# Fitting a helical minibinder to a DUF2493 domain protein

An exposed tryptophan, a small nonpolar patch and a scatter of charges make an awkward binding site. A partner must cover the greasy surfaces while compensating polar groups for the water they lose. That was the problem posed by this bacterial DUF2493 domain protein, here paired with a 94-residue minibinder. All structures and outcomes were computed, with each effect judged from the modelled interface, and none was measured.

Target sequence: MIRCIVAGGRDFDDWPLMKRKLDAIFANQEMVEIVSGGAAGADSLGERYAEERSWPIRRFPADWQNLGQRAGPLRNAQMAAYATHLVAFPGGKGTADMLRQARERGLTIRQIRRSSSTT

Starting binder: SLEELIKLSKKYADFFAKKAKLGADDFQKMIIFLKEELNASNEGLIFYYLKHEKGMLELIEFFKKEGMTETAEEQKNQLEKDKKFFIKFLKENN

A model of the two together, with the target as the first chain:
Amino acid sequence: MIRCIVAGGRDFDDWPLMKRKLDAIFANQEMVEIVSGGAAGADSLGERYAEERSWPIRRFPADWQNLGQRAGPLRNAQMAAYATHLVAFPGGKGTADMLRQARERGLTIRQIRRSSSTT
Amino acid sequence: SLEELIKLSKKYADFFAKKAKLGADDFQKMIIFLKEELNASNEGLIFYYLKHEKGMLELIEFFKKEGMTETAEEQKNQLEKDKKFFIKFLKENN
Repeated sequence: MIRCIVAGGRDFDDWPLMKRKLDAIFANQEMVEIVSGGAAGADSLGERYAEERSWPIRRFPADWQNLGQRAGPLRNAQMAAYATHLVAFPGGKGTADMLRQARERGLTIRQIRRSSSTT
Repeated sequence: SLEELIKLSKKYADFFAKKAKLGADDFQKMIIFLKEELNASNEGLIFYYLKHEKGMLELIEFFKKEGMTETAEEQKNQLEKDKKFFIKFLKENN
């Protein structure tokens, strides 16, 4: 079964884009486990996508209280070790770190852009 | 004093983690917060930096052991930026 990270910025709010892209990417899948960092924005919308389809959700919240500034990278390490796929929506440094870790662990990666300026 | 530095470090981590729960965990913002809101001494700021450095070095080593060399290098680059910022911050506030 696909275990897919849905990542992106905390300010990402484009639900129509997320739904359209995930519908296309998962068109042949009866069920996908959505892996979430538990943050606002893209993480929350990814969870909404799973909830609307009754798909399982696995959360990896960052332990800011105990790990401070190391919490994000360590949470991303947990997700990259667990998941099989990453779909990354536009975001900042945290999304860039998630992409880097997924690439280094050999996950199947789809990076989504806000505009369709390619071809 | 050492006791003051330990108390300040704990208060800072706890307070900022609560305020920045949604991802605002930038070392540089933490240093500014400690100075401006908690009126931390240079000794307190230095102690906080040293703890940050130790944690980042441990994180870098973790990623190296996992074979995550690009991720380790990015954390190393961030630590170097934090060090440069901290040195400049101390000079400008003394």

## Round 1

Gly55Gln + Phe62Met + Phe63Trp ranked far lower than the starting design. All three sat on binder helix 3, where Gly55 had grazed the target's Arg70, Phe62 had covered its Leu74, and Phe63 had rested on its Pro73, Ala77 and Gln101. The variant could not be placed reliably. Extra bulk at 55 or 63 may have crowded the patch.

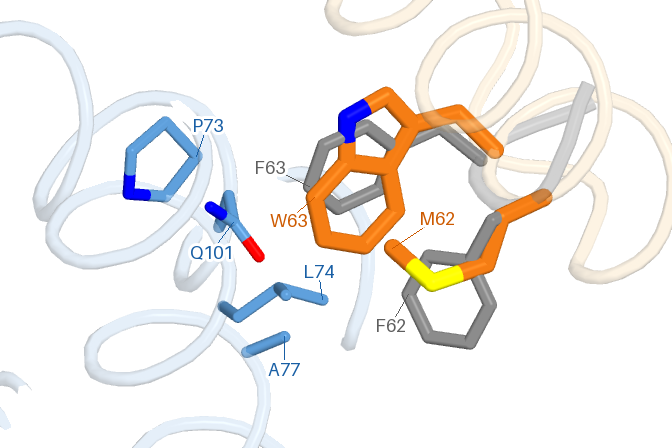
Phe63Trp and Phe62Met near target Pro73, Leu74, Ala77 and Gln101, with old side chains gray, new ones orange and target residues blue. Each close-up shows one of several predicted models, with close polar atoms joined by dashes; the text counts only contacts that most of the models share.

## Round 2

Phe27Pro + Glu66Met was predicted to bind more weakly. In binder helix 2, Phe27 had made a backbone hydrogen bond to target Gln69, which proline, lacking an amide hydrogen, did not reproduce. On helix 3, neutral Met66 gave up the salt bridge to target Arg105. Either loss could have mattered.

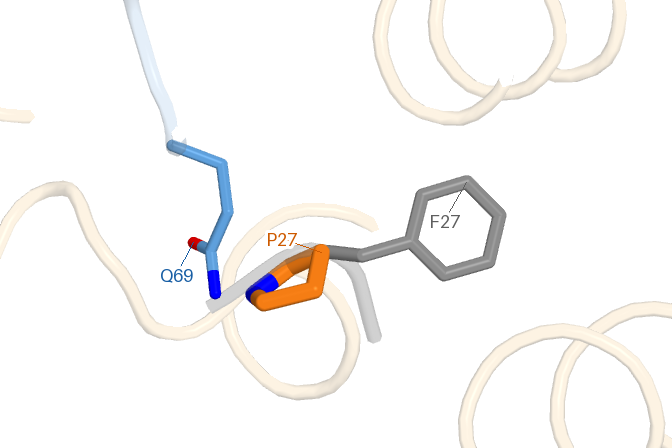
Phe27Pro beside target Gln69.

## Round 3

With Asp26Glu + Phe27Met + Met30Gln, computed binding went down. This binder loop and the adjoining helix 2 had approached target Gln69, through the Phe27 backbone bond and glancing contacts from the other two. No dependable pose emerged, so the contacts could not identify a cause.

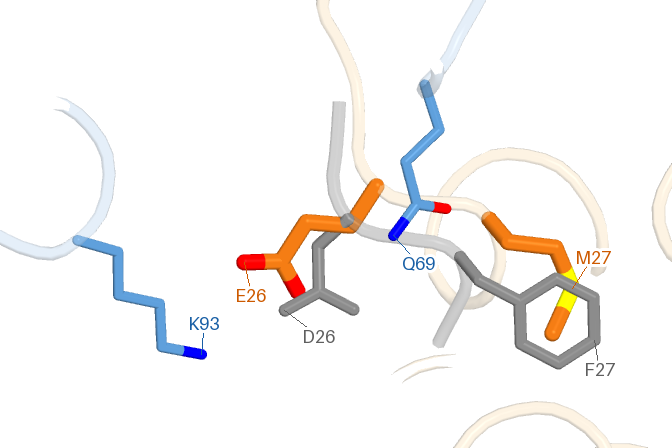
Asp26Glu and Phe27Met near target Gln69 and Lys93.

## Round 4

Asp14Gly + Lys21Trp + Gln75Arg was computed to be strongly unfavorable. On binder helix 1, Asp14 had hydrogen-bonded to target Gln65 and Lys21 had no steady partner; on helix 4, Gln75 had brushed target Pro73 and Asp97. Glycine removed a polar group and may have loosened the helix, but the new pose was too uncertain to tell.

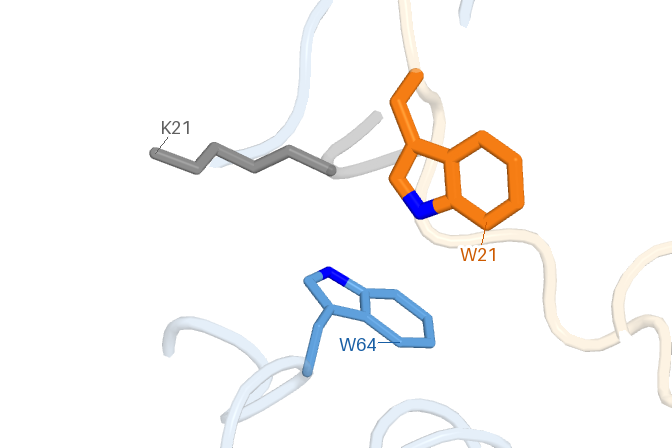
Lys21Trp near target Trp64, with the models superposed.

## Round 5

Lys21Glu + Gln75Tyr ranked higher and became the best design so far. Glu21 hydrogen-bonded to the backbone of target Gly94. Tyr75 lay against target Pro73 and hydrogen-bonded to Asp97, a ring and hydroxyl plausibly suiting that mixed surface.

The pose also shifted. Binder Asp25 left target Trp64 for a salt bridge with Lys93, binder Phe62 reached target Ala77, and the Phe27 backbone bond disappeared. Neither edit could be credited alone.

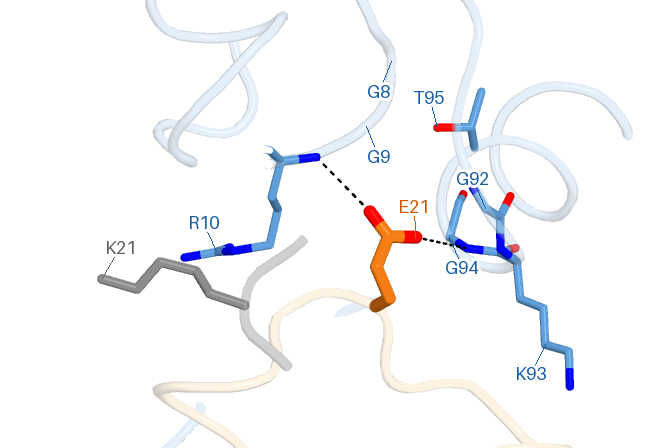
Lys21Glu near target Arg10, Lys93 and Gly94, with the models superposed.

## Round 6

Glu21Arg + His52Tyr + Phe63Leu was predicted to destabilize the complex severely. Glu21 had bonded to target Gly94, His52 on helix 3 had bonded to target Gln69, and Phe63 had covered the patch around target Pro73. No convincing pose remained. A positive charge near target Lys93 and a smaller side chain on the patch were both plausible liabilities.

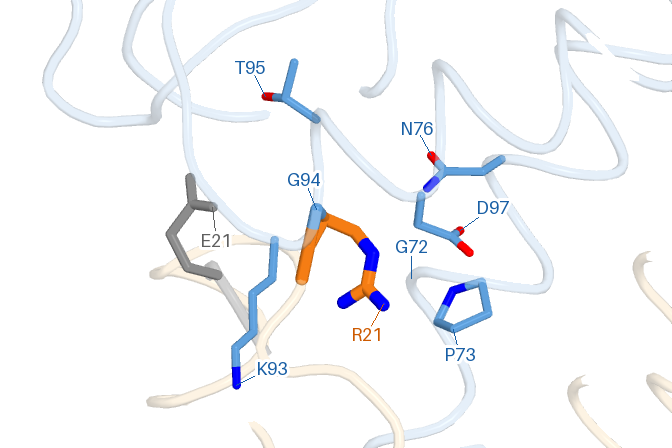
Glu21Arg near target Pro73, Lys93, Gly94 and Asp97.

## Round 7

Computed binding went up with Glu70Gln + Glu74Phe, and both helix 4 edits were carried forward. Glu70 had held a negative charge close to target Glu104; glutamine kept the backbone hydrogen bond and packing without that charge. Phe74 lay on target Arg100 as the glutamate had, offering a broad aromatic face to the arginine. Less repulsion, better packing or both may have contributed.

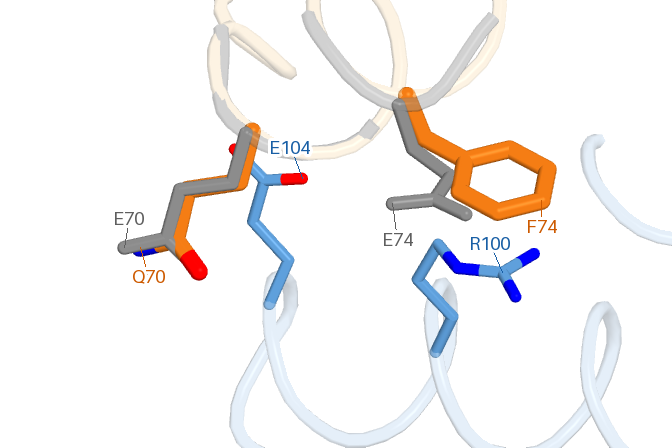
Glu70Gln and Glu74Phe beside target Arg100 and Glu104.

## Round 8

Glu21Gln + His52Leu + Phe74Trp left the ranking essentially unchanged and was not kept. Glu21, by then in a backbone hydrogen bond with target Arg10, gave way to a glutamine that only skimmed it. Leu52 lost the hydrogen bond to target Gln69, while Trp74 still covered target Arg100. Unless opposing effects cancelled, those bonds were dispensable and either ring served.

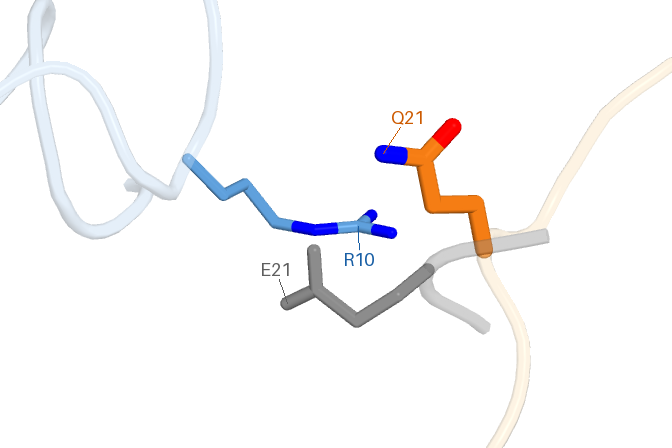
Glu21Gln beside target Arg10, with the models superposed.

## Round 9

Ala13Leu + Ala24His + Phe33Ala was predicted to bind more tightly, making it the best design so far. The edited residues explained little: Leu13 on helix 1 just reached target Gln65 and Gly68, while His24 in the loop and Ala33 on helix 2 had no steady target contact.

Elsewhere, binder Phe16 and Asp25 settled against target Trp64, and Asp25 gained a backbone hydrogen bond with target Gln69. Asp25 left target Lys93, and His52 lost its Gln69 bond. The benefit was probably indirect, through a reseating of helix 1 and the loop.

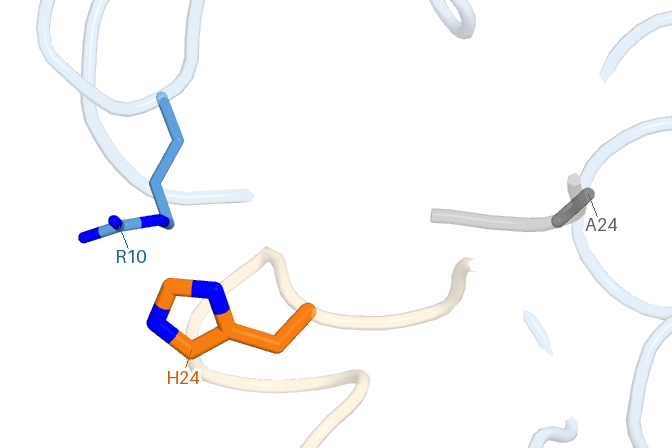
Ala24His near target Arg10, with the models superposed.

## Round 10

Leu13Tyr + Asp25Gly + Phe63Tyr ranked far below the best design so far. Tyr13 stayed peripheral, and Gly25 lost both the packing on target Trp64 and the bond to Gln69. Tyr63 gained hydrogen bonds to target Gln101 and the Pro73 backbone but no longer packed on that proline. The new bonds may not have repaid the cost of burying a hydroxyl, or the loop change may have dominated.

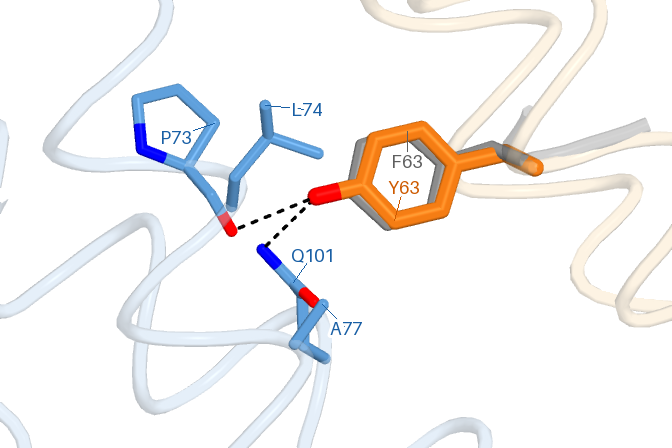
Phe63Tyr against target Pro73, Leu74, Ala77 and Gln101.

## Round 11

Asp14Glu + Asp25Gln was computed to be unfavorable. Glu14 lost the aspartate's faint contact with target Gln65, and Gln25 stayed on target Trp64 but dropped the backbone bond to Gln69. Binder His52 regained its Gln69 bond, yet Phe16 and Ala17 came off Trp64, suggesting that the longer side chains had disturbed helix 1.

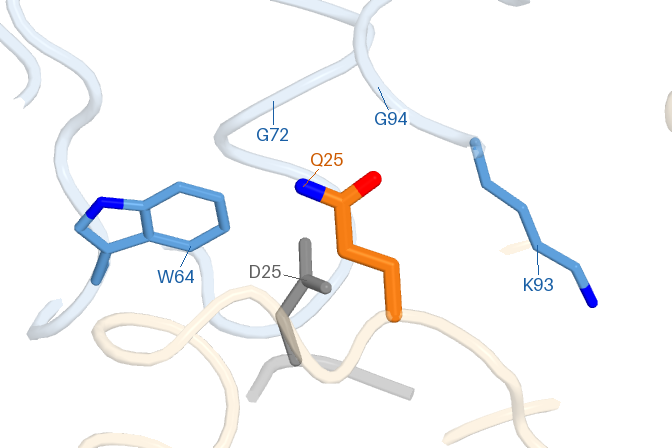
Asp25Gln near target Trp64, Gly72, Lys93 and Gly94.

## Round 12

Ser1Asp + Asp26Glu ranked lower. The binder's first residue made no steady target contact in either form. In the loop, Glu26 preserved the salt bridge that Asp26 had by then formed with target Lys93, and added packing. The contacts did not account for the decline.

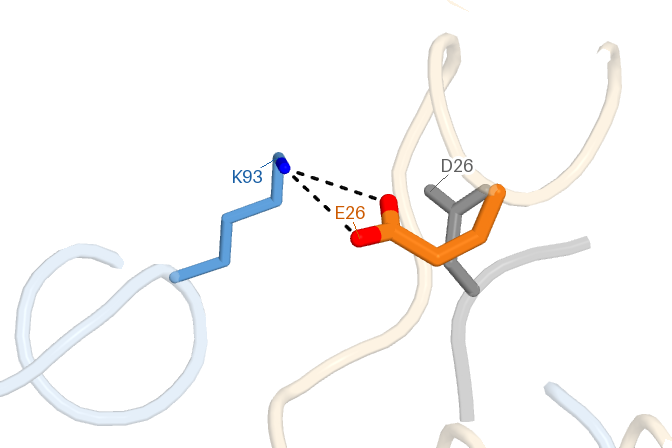
Asp26Glu beside target Lys93.

## Round 13

Ala20Met + Asp26Gln was predicted to weaken binding. Gln26 touched target Lys93 but could not form the salt bridge. Met20 on helix 1 packed on target Trp64 as alanine had, while binder Phe16 and Glu21 lost that ring and Ala17 lost target Gln65. The larger residue may have propped the helix away.

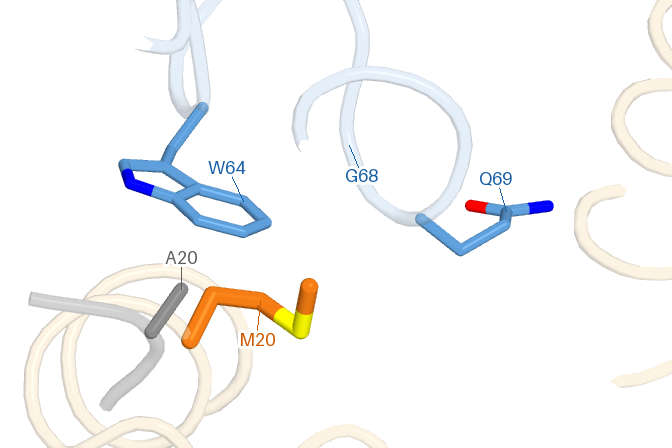
Ala20Met near target Trp64, Gly68 and Gln69.

## Round 14

Computed binding fell steeply with Glu21Tyr + Phe63Gly + Tyr75Met. Glu21 had been resting on target Trp64, while Phe63 and Tyr75 had shared target Pro73. The edits removed both of those rings and the hydroxyl that bonded to target Asp97, probably leaving the patch poorly covered. The model found no trustworthy arrangement.

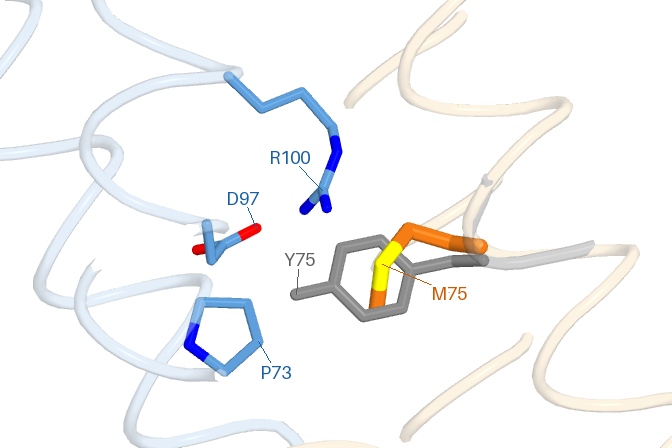
Tyr75Met near target Pro73, Asp97 and Arg100, with the models superposed.

## Round 15

Leu22His + Phe62Val was predicted to destabilize the complex. Position 22 on helix 1 only grazed target Arg10 with either residue. Phe62 had spanned target Leu74 and Ala77, whereas the shorter valine scarcely reached Leu74, making lost nonpolar coverage the likelier explanation.

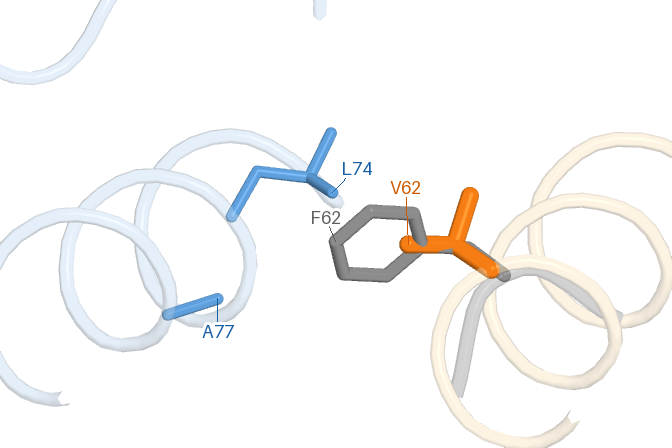
Phe62Val beside target Leu74 and Ala77.

## Round 16

Leu22Glu + His24Ala + Gln70Glu ranked lower. Glu22 lost the light touch on target Arg10, and position 24 remained without a steady partner. Glu70 restored the like charge beside target Glu104, consistent with the repulsion inferred in round 7. However, binder Phe16 also lost target Trp64, Gly68 and Gln69, so charge need not have been the whole cause.

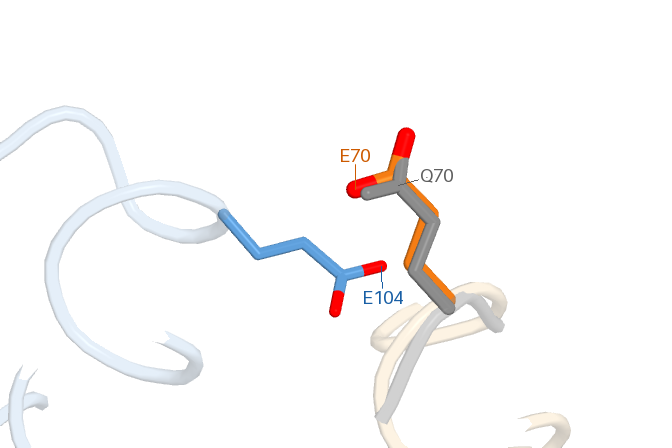
Gln70Glu beside target Glu104.

## The overall best design

The round 9 design finished on top, ranking far higher than the start, with a confidently predicted interface. It carried Ala13Leu + Lys21Glu + Ala24His + Phe33Ala + Glu70Gln + Glu74Phe + Gln75Tyr.

Final binder: SLEELIKLSKKYLDFFAKKAELGHDDFQKMIIALKEELNASNEGLIFYYLKHEKGMLELIEFFKKEGMTQTAEFYKNQLEKDKKFFIKFLKENN

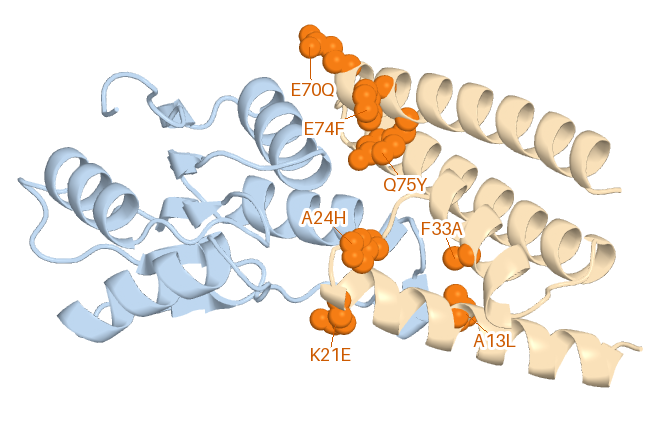
The final complex, with the target pale blue, the binder pale orange and side chains that differ from the start as orange spheres.

## What this target wants

Because edits always came in groups, preferences at single positions remained inferences. The predictions favored nonpolar cover for the target's Pro73, Leu74 and Ala77, supplied by binder Leu59, Phe62 and Phe63, with Tyr75 also bonding to target Asp97. Every variant that replaced Phe63 ranked far lower. Around target Trp64, they favored a close fit from binder Phe16, small Ala17 and Ala20, Glu21 and Asp25, the last also making a backbone bond with target Gln69.

Among the polar contacts, the favored design paired binder Asp26, Glu58 and Glu66 with target Lys93, Arg70 and Arg105. It laid an aromatic residue at 74 on target Arg100, and met target Glu104 with hydrogen bonds from neutral Thr69, Gln70 and Thr71.

The predictions argued against shrinking the rings at 62 and 63, adding bulk at 20, replacing the aspartates at 25 and 26, and putting an acid beside target Glu104. Extra hydrogen bonds were no guarantee of tighter predicted binding, particularly when nonpolar packing was lost along the way.